Edits to a nanobody against a Eubacteriales leucine-rich repeat protein

The target was a leucine-rich repeat domain-containing protein from Eubacteriales.

Target sequence: MEIGQVDTIDQEAFINCKKLKRVSIQTGTVTIWDRAFSGCSALEKVEIGANVKAIKARAFQGCTSLSTLKLPDTVFEIGQSAFANCPELKQVVMPADLQTIGTGSFGKGVLFSTSFRGALSKSGI

Starting nanobody, numbered sequentially along the chain: QVQLQESGGGLVQAGGSLRLSCAASGSLANLELEGWYRQAPGKQRELVAAILSNGLLLYANSVKGRFTISRDNAANTVYLQMNSLKPEDTAVYYCNVKLRVGPRLTEDYWGQGTQVTVSS

Structure prediction before any mutation:
């Protein structure tokens, strides 16, 4: 499925879409809102468009088949539990300009946004 | 308390390889993250690679495909294999461990750093 020509993917827009296997989010989208793809248990591959700046809370929580994830360097924020319970993810290349990373964004026991403090720091790690 | 000792840095020609080691002593209870940061002169310290407590590997965009992070649990040691080195990889490399000590509280432990210099 290709998602294009929209500024946002709204809260729960595709929640529990258990037959959705592949998503390509086109360059028009800026924000992927809370739980937009939560529970998409068949989702294997997500292509995130180059204009996306924010991936909000639980956006891909429970994408238990997700194995391929490319985060564009435009991503500034990854919300709480955004990729929690994605056991097939083995490695992630962090966006170059990432500034905010929420609690448990890649699952239990992972980075907290309050763990990185410093003058002029842009890293959320 | 955790103590970290880096080794393996040095001078290498562009295109060369180095392997950094970080030996940990002390308790690693409630480990959240272990990994490598680097700081070049006049720049901020940046994440290079990390292993999260759930086994997920994180890489900085600038090193993907060239660097590999790994762990030897028996030696309590984390490695950074650095291939295809470039002059822009020149920095002091620091081992880091983050331990959870409360519900929203972590402690950071840092090694002393090891210099990596890549000549053209």
């Amino acid at each position: 499925m290709e998602i294009g020509q929209v500024d946002t993917i709204d809260q729960e827009a595709f929640i529990n879409c258990k037959k959705l296997k592949r998503v390509s989010i086109q360059t028009g989208t800026v924000t992927i809102w809370d739980r937009a793809f939560s529970g998409c248990s068949a989702l294997e591959k997500v292509e995130i468009g180059a204009n996306v700046k924010a991936i909000k809370a639980r956006a891909f929580q429970g994408c238990t088949s997700l194995s391929t994830l490319k985060l564009p360097d435009t991503v500034f924020e990854i919300g709480q539990s955004a990729f929690a319970n994605c056991p097939e993810l083995k490695q992630v290349v962090m966006p170059a300009d990432l500034q905010t990373i929420g609690t448990g964004s890649f699952g239990k026991g992972v980075l907290f946004s309050t763990s990185f403090r410093g003058a002029l720091s842009k890293s959320g790690i | 308390q955790v103590q970290l000792q880096e080794s393996g840095g040095g001078l290498v020609q562009a295109g060369g390889s180095l392997r950094l080691s970080c030996a940990a002593s002390g308790s690693l209870a409630n480990l959240e993250l272990e990994g490598w940061y680097r700081q070049a002169p006049g720049k901020q310290r940046e994440l290079v690679a990390a292993i999260l407590s759930n086994g997920l590997l994180l890489y900085a965009n600038s090193v993907k495909g060239r660097f590999t992070i790994s762990r030897d649990n028996a030696a309590n040691t984390v490695y950074l294999q650095m291939n295809s080195l470039k002059p822009e990889d020149t920095a002091v490399y620091y081992c880091n461990v983050k331990l959870r000590v409360g519900p929203r509280l972590t402690e950071d432990y840092w090694g002393q750093g090891t210099q990596v210099t890549v000549s053209s």

Every structure and binding outcome came from a computed prediction of the interface, not from measurement.

The L33F+L56N variant was predicted to bind far less tightly than the starting design, which served as the first reference. Binder Leu56, in CDR2, had nestled among target Leu89, Lys90, Gln91, Val92 and Phe106, whereas Leu33, in CDR1, had no stable partner. The variant could not be placed reliably. A polar amide may suit that largely nonpolar site poorly, but the two edits were not separated.

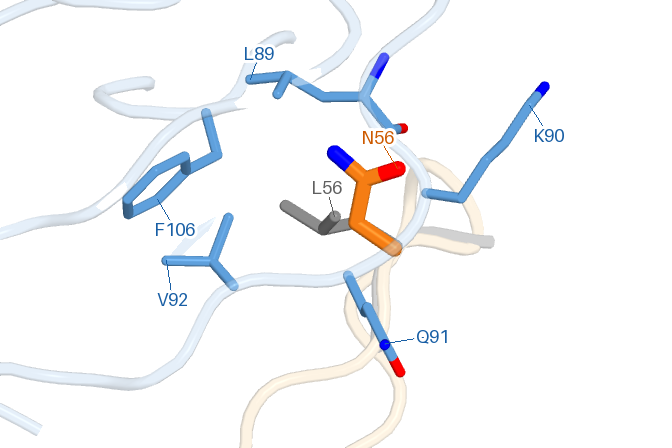
L56N overlaid on the reference pose beside target Leu89 to Val92 and Phe106, with the old side chain gray, the new one orange and target residues blue. These views use one predicted model apiece and draw its polar contacts as dashes; the discussion ignores those that don't recur across predictions.

For this binder, E32N+L56K greatly hindered predicted binding. In the reference, CDR1 Glu32 lay against target Gly109 and hydrogen-bonded to the Val110 backbone. No dependable pose emerged, perhaps because two points of attachment were disturbed at once.

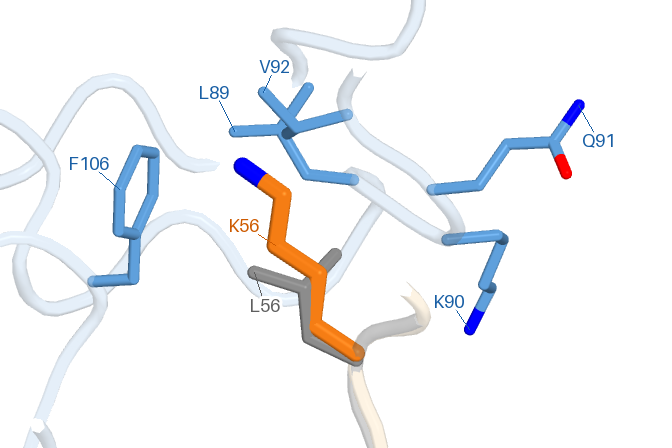
L56K overlaid on the reference pose, with target Leu89 to Val92 and Phe106.

With L56K alone, modelled binding was weaker than that of the reference. The lysine still touched target Phe106 and hydrogen-bonded to the backbones of Cys86 and Leu89, but the leucine's packing along Leu89 to Val92 disappeared. The binder shifted, and its Glu32 left target Gly109. The new bonds apparently did not repay the lost nonpolar contact, and the milder loss suggested that E32N had added to the previous one.

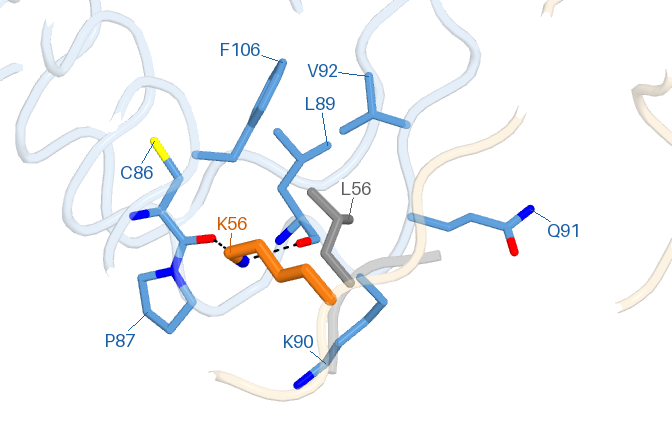
L56K with target Cys86, Pro87, Leu89 to Val92 and Phe106.

For E32S+L56D, the predicted outcome was a large loss of affinity. No trustworthy complex was obtained. Serine shortened the binder side chain that had reached target Val110, while aspartate put a charge, costly to strip of water, where leucine had met target Val92 and Phe106.

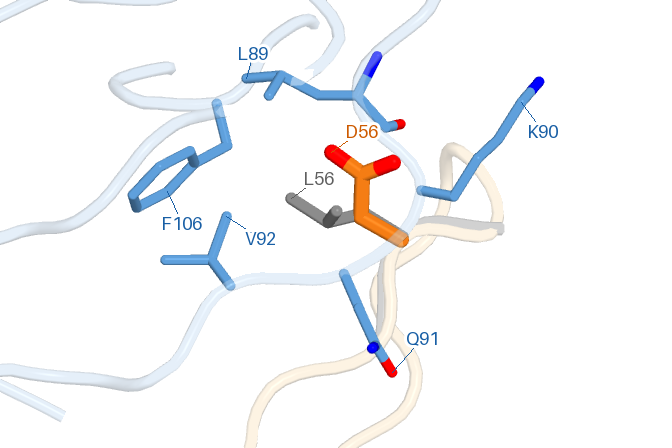
L56D superposed on the reference pose, with target Leu89 to Val92 and Phe106.

For computed binding, L33Y+L56D was strongly detrimental. Again the binder's placement was uncertain, so the tyrosine's role could not be read. Every variant so far had lost binder Leu56, making its replacement the likeliest common cause.

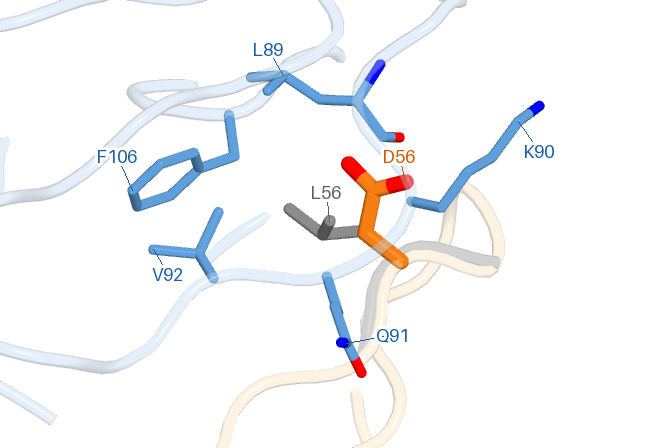
L56D laid onto the reference pose near target Leu89 to Val92 and Phe106.

Introduced into the reference, L58I+R104G produced a predicted gain in binding, and both edits were carried forward. CDR2 Leu58 had contacted target Val92 and Met94; the beta-branched isoleucine contacted Met94 and Phe112. As the pose moved, binder Glu32 gained a hydrogen bond to the target Gly109 backbone, and binder Leu52 parted from target Val110. CDR3 position 104 had no lasting contact as either arginine or glycine. Altered nonpolar packing or a more flexible CDR3 could have been responsible.

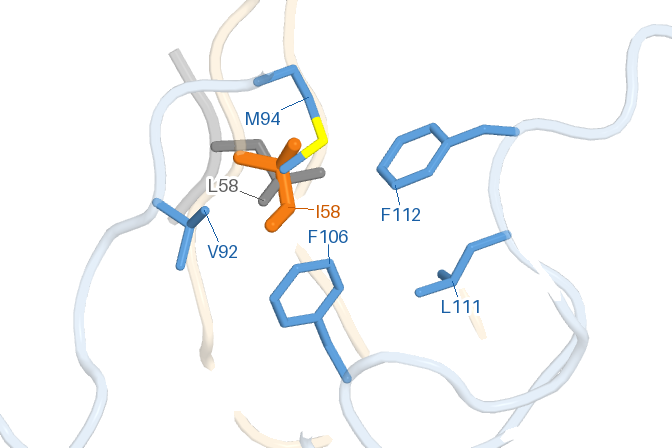
L58I with target Val92, Met94, Phe106, Leu111 and Phe112.

Taken alone, L57P was expected to bind less tightly than the new reference. The backbone of CDR2 Leu57 had paired with those of target Lys90 and Val92. Proline, which has no amide hydrogen to donate, kept only the Val92 bond, although it rested against Lys90 and Gln91. The binder repositioned, its Glu32 trading target Gly109 for Leu111 and Phe112, its Leu52 gaining Phe106 and its Leu56 losing Leu89. The interrupted pairing probably outweighed the new contacts.

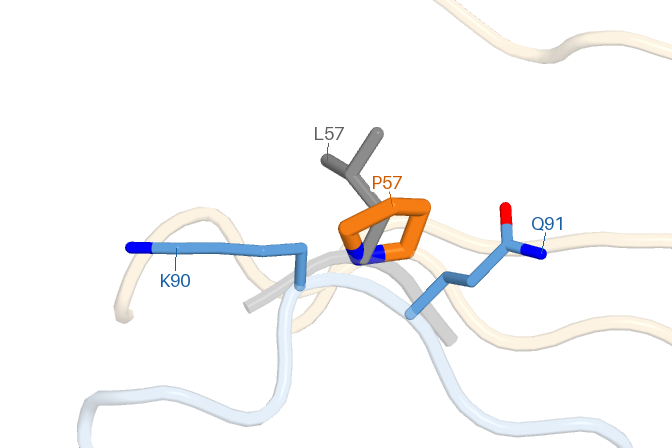
L57P with target Lys90 and Gln91.

In this binder, L33F helped predicted binding and was retained. Leu33, which by now touched target Leu111, gave way to a ring lying against Val110 and Phe112. Binder Lys98 also reached target Phe112, while binder Glu32 lost its bond to Gly109. The broader aromatic side chain seemed to cover this hydrophobic loop better, which also pointed to L56N as the liability in the first variant.

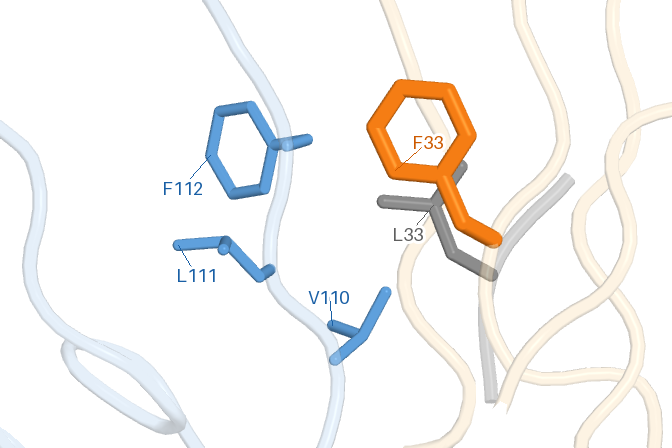
L33F with target Val110, Leu111 and Phe112.

The N54S+L57W variant was modelled as binding much less strongly than the reference. CDR2 Asn54 had hydrogen-bonded to the target Phe106 backbone, and binder Leu57 had leaned on target Gln91 beside its backbone pairing. Serine may have been too short or tryptophan too bulky, but there was no reliable structure to decide between them.

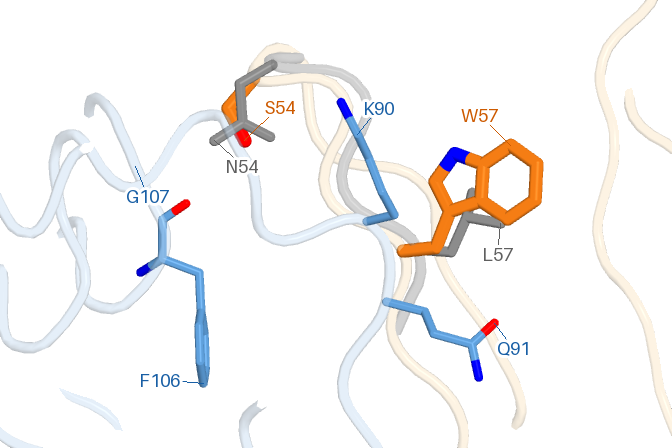
N54S+L57W overlaid on the reference pose, with target Lys90, Gln91, Phe106 and Gly107.

The prediction for F33W+L57P was a steep fall in affinity. The binding geometry was left unresolved. Proline had already been unfavorable alone, and the larger loss here hinted that tryptophan fitted poorly where binder Phe33 had met target Val110 and Phe112.

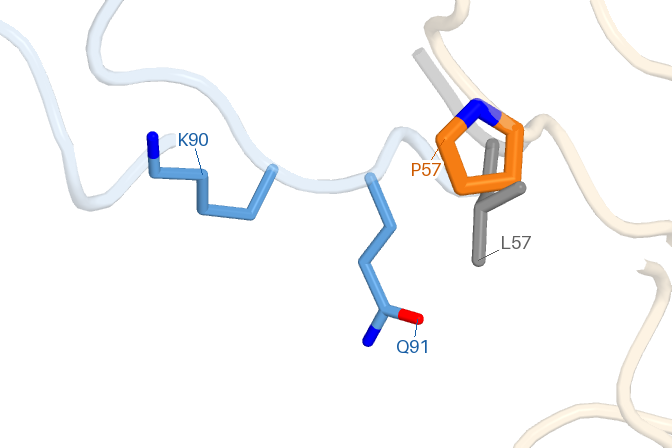
L57P beside target Lys90 and Gln91.

For predicted binding, R100E+L105N was beneficial, and this variant became the reference. Neither original CDR3 residue had engaged the target consistently. Glu100 now grazed target Lys108, Asn105 remained unengaged, and binder Arg45 lost contact with target Ala119. Replacing a positive charge with a negative one near a lysine plausibly helped, but such a faint contact explained little, and neither edit was tested alone.

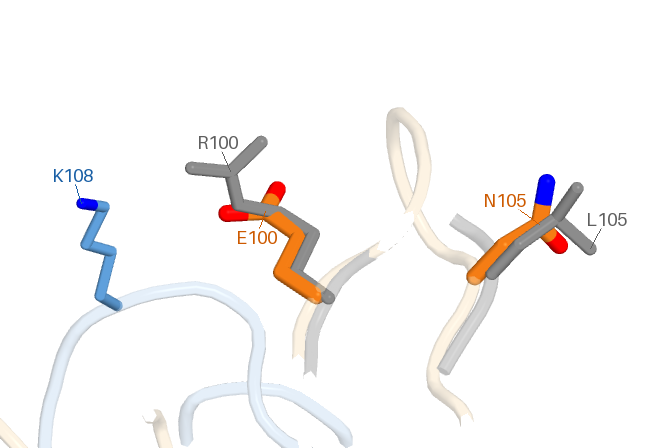
R100E+L105N with target Lys108.

Placed in that reference, F33S+L56D produced a large loss in computed binding. It removed both the binder's ring against target Phe112 and its leucine against Leu89 to Val92 and Phe106. No convincing pose remained, consistent with small polar residues being unable to cover either patch.

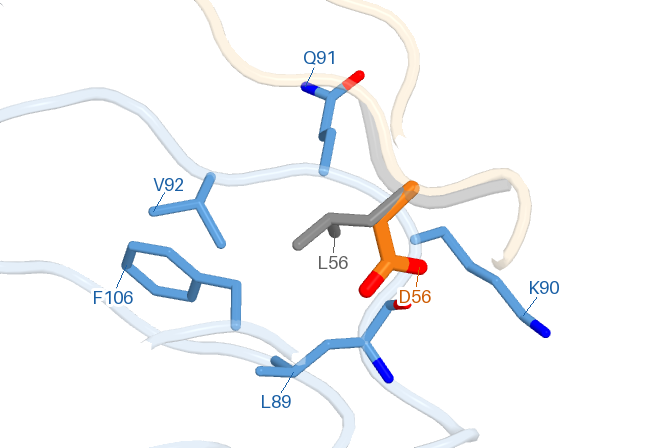
L56D overlaid on the reference pose among target Leu89 to Val92 and Phe106.

On its own, S53A was predicted to bind about as tightly as the reference, and it was not adopted. CDR2 Ser53 had only brushed target Lys108, and alanine made no persistent contact, so the hydroxyl appeared to contribute little.

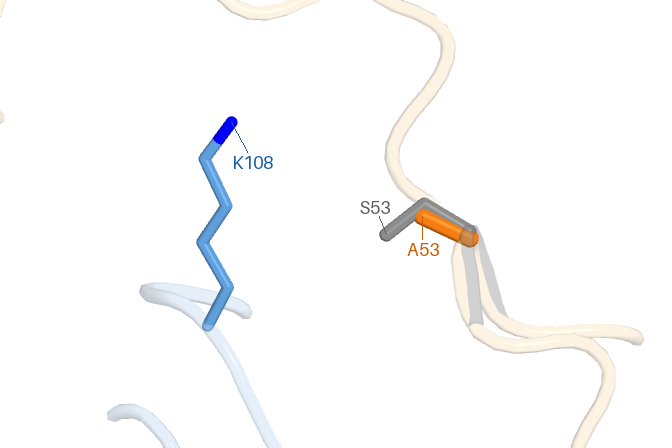
S53A with target Lys108.

For this binder, E32S was roughly neutral for modelled binding, leaving the reference unchanged. Glu32 had by then formed a salt bridge with target Lys108 and rested on Val110; serine merely skimmed Val110. The salt bridge seemed dispensable, possibly because water competes well for charges at a protein surface.

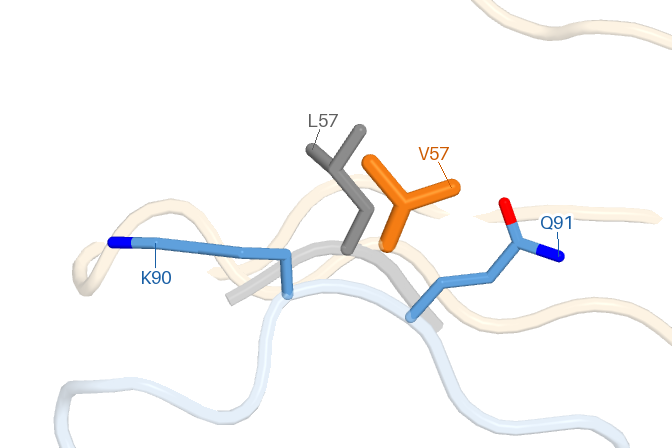
E32S with target Lys108 and Val110.

The L57V+K98D variant was computed to bind far more weakly than the reference. Valine preserved the backbone pairing but no longer reached target Gln91. CDR3 Lys98 had lain along target Val110 and Phe112, whereas aspartate made only glancing contact with Leu111. In the shifted pose, binder Tyr37 lost its bond to target Ser113 and binder Gln44 left Phe116 and Arg117, although binder Leu47 gained Phe116. Lysine's long aliphatic stem may suit this nonpolar surface better than a short acid, but the valine could have shared the blame.

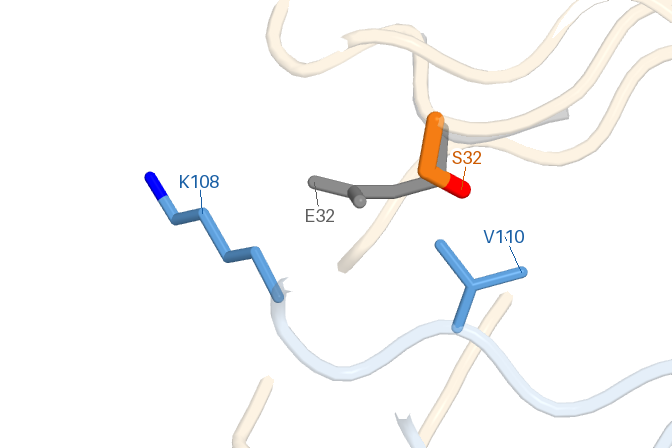
L57V with target Lys90 and Gln91.

For F33L+I58L, the predicted outcome was a large drop in affinity. Both edits restored starting residues. Leu58 regained target Val92 alongside Met94, but Leu33 found no regular partner, and target Phe112 lost contact with both that position and binder Leu47. Given the earlier gain from L33F alone, removing the ring probably contributed; the share due to position 58 remained unknown.

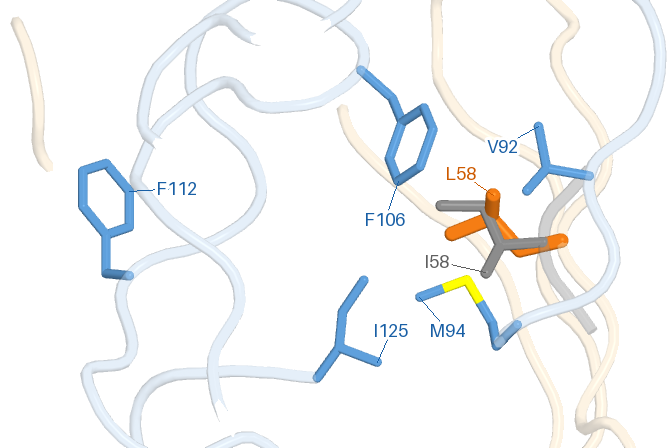
I58L with target Val92, Met94, Phe106, Phe112 and Ile125.

For expected binding, K98R+E100R was highly detrimental. Binder Arg98 kept target Phe112 but not Val110, and Arg100 lacked the glutamate's light contact with Lys108. Binder Glu32 also left target Val110, and binder Tyr37 lost both Ser113 and Phe116. A bulkier group at 98 and renewed repulsion near target Lys108 were both plausible causes.

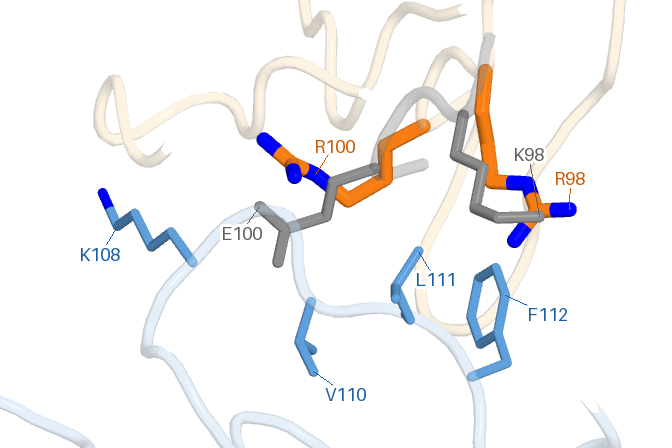
K98R+E100R with target Lys108, Val110, Leu111 and Phe112.

The best design overall carried L33F+L58I+R100E+R104G+L105N. It had a confidently modelled interface and was predicted to bind far better than the starting nanobody.

Final sequence: QVQLQESGGGLVQAGGSLRLSCAASGSLANLEFEGWYRQAPGKQRELVAAILSNGLLIYANSVKGRFTISRDNAANTVYLQMNSLKPEDTAVYYCNVKLEVGPGNTEDYWGQGTQVTVSS

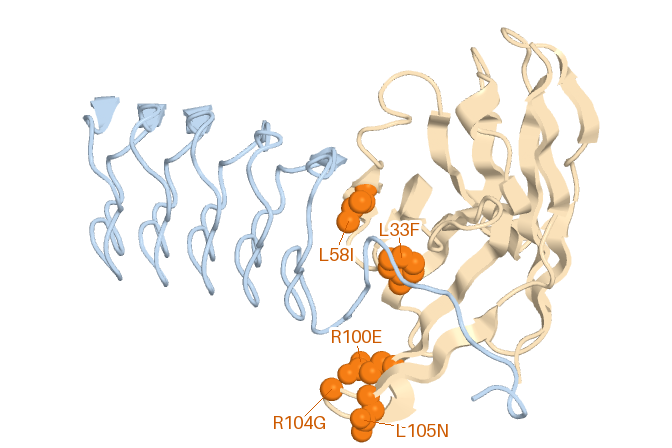
The final complex, with the target pale blue, the binder pale orange and side chains that differ from the start as orange spheres.

The predictions favored a binder that paired its backbone with the target and covered the nearby nonpolar surface. In CDR2, Leu57 and Tyr59 supplied backbone hydrogen bonds to target Lys90, Val92 and Met94, and Asn54 bonded to the Phe106 backbone. Aliphatic side chains completed this region, with binder Leu56 against target Leu89 to Val92 and Phe106, and binder Ile58 against Met94. At target Val110 and Phe112, the preferred binder had a phenylalanine ring at 33 and a long lysine at 98. Framework Tyr37, Gln44, Arg45, Leu47 and Trp110 extended the interface along target Phe112 to Gly118, though none was edited. Binder positions 32 and 53 tolerated smaller residues, while Ile58, Glu100, Gly104 and Asn105 were supported only by paired edits. The predictions argued most clearly against polar or charged residues at binder position 56 and proline at 57, and more tentatively against replacing Phe33 or Lys98 or returning arginine to position 100.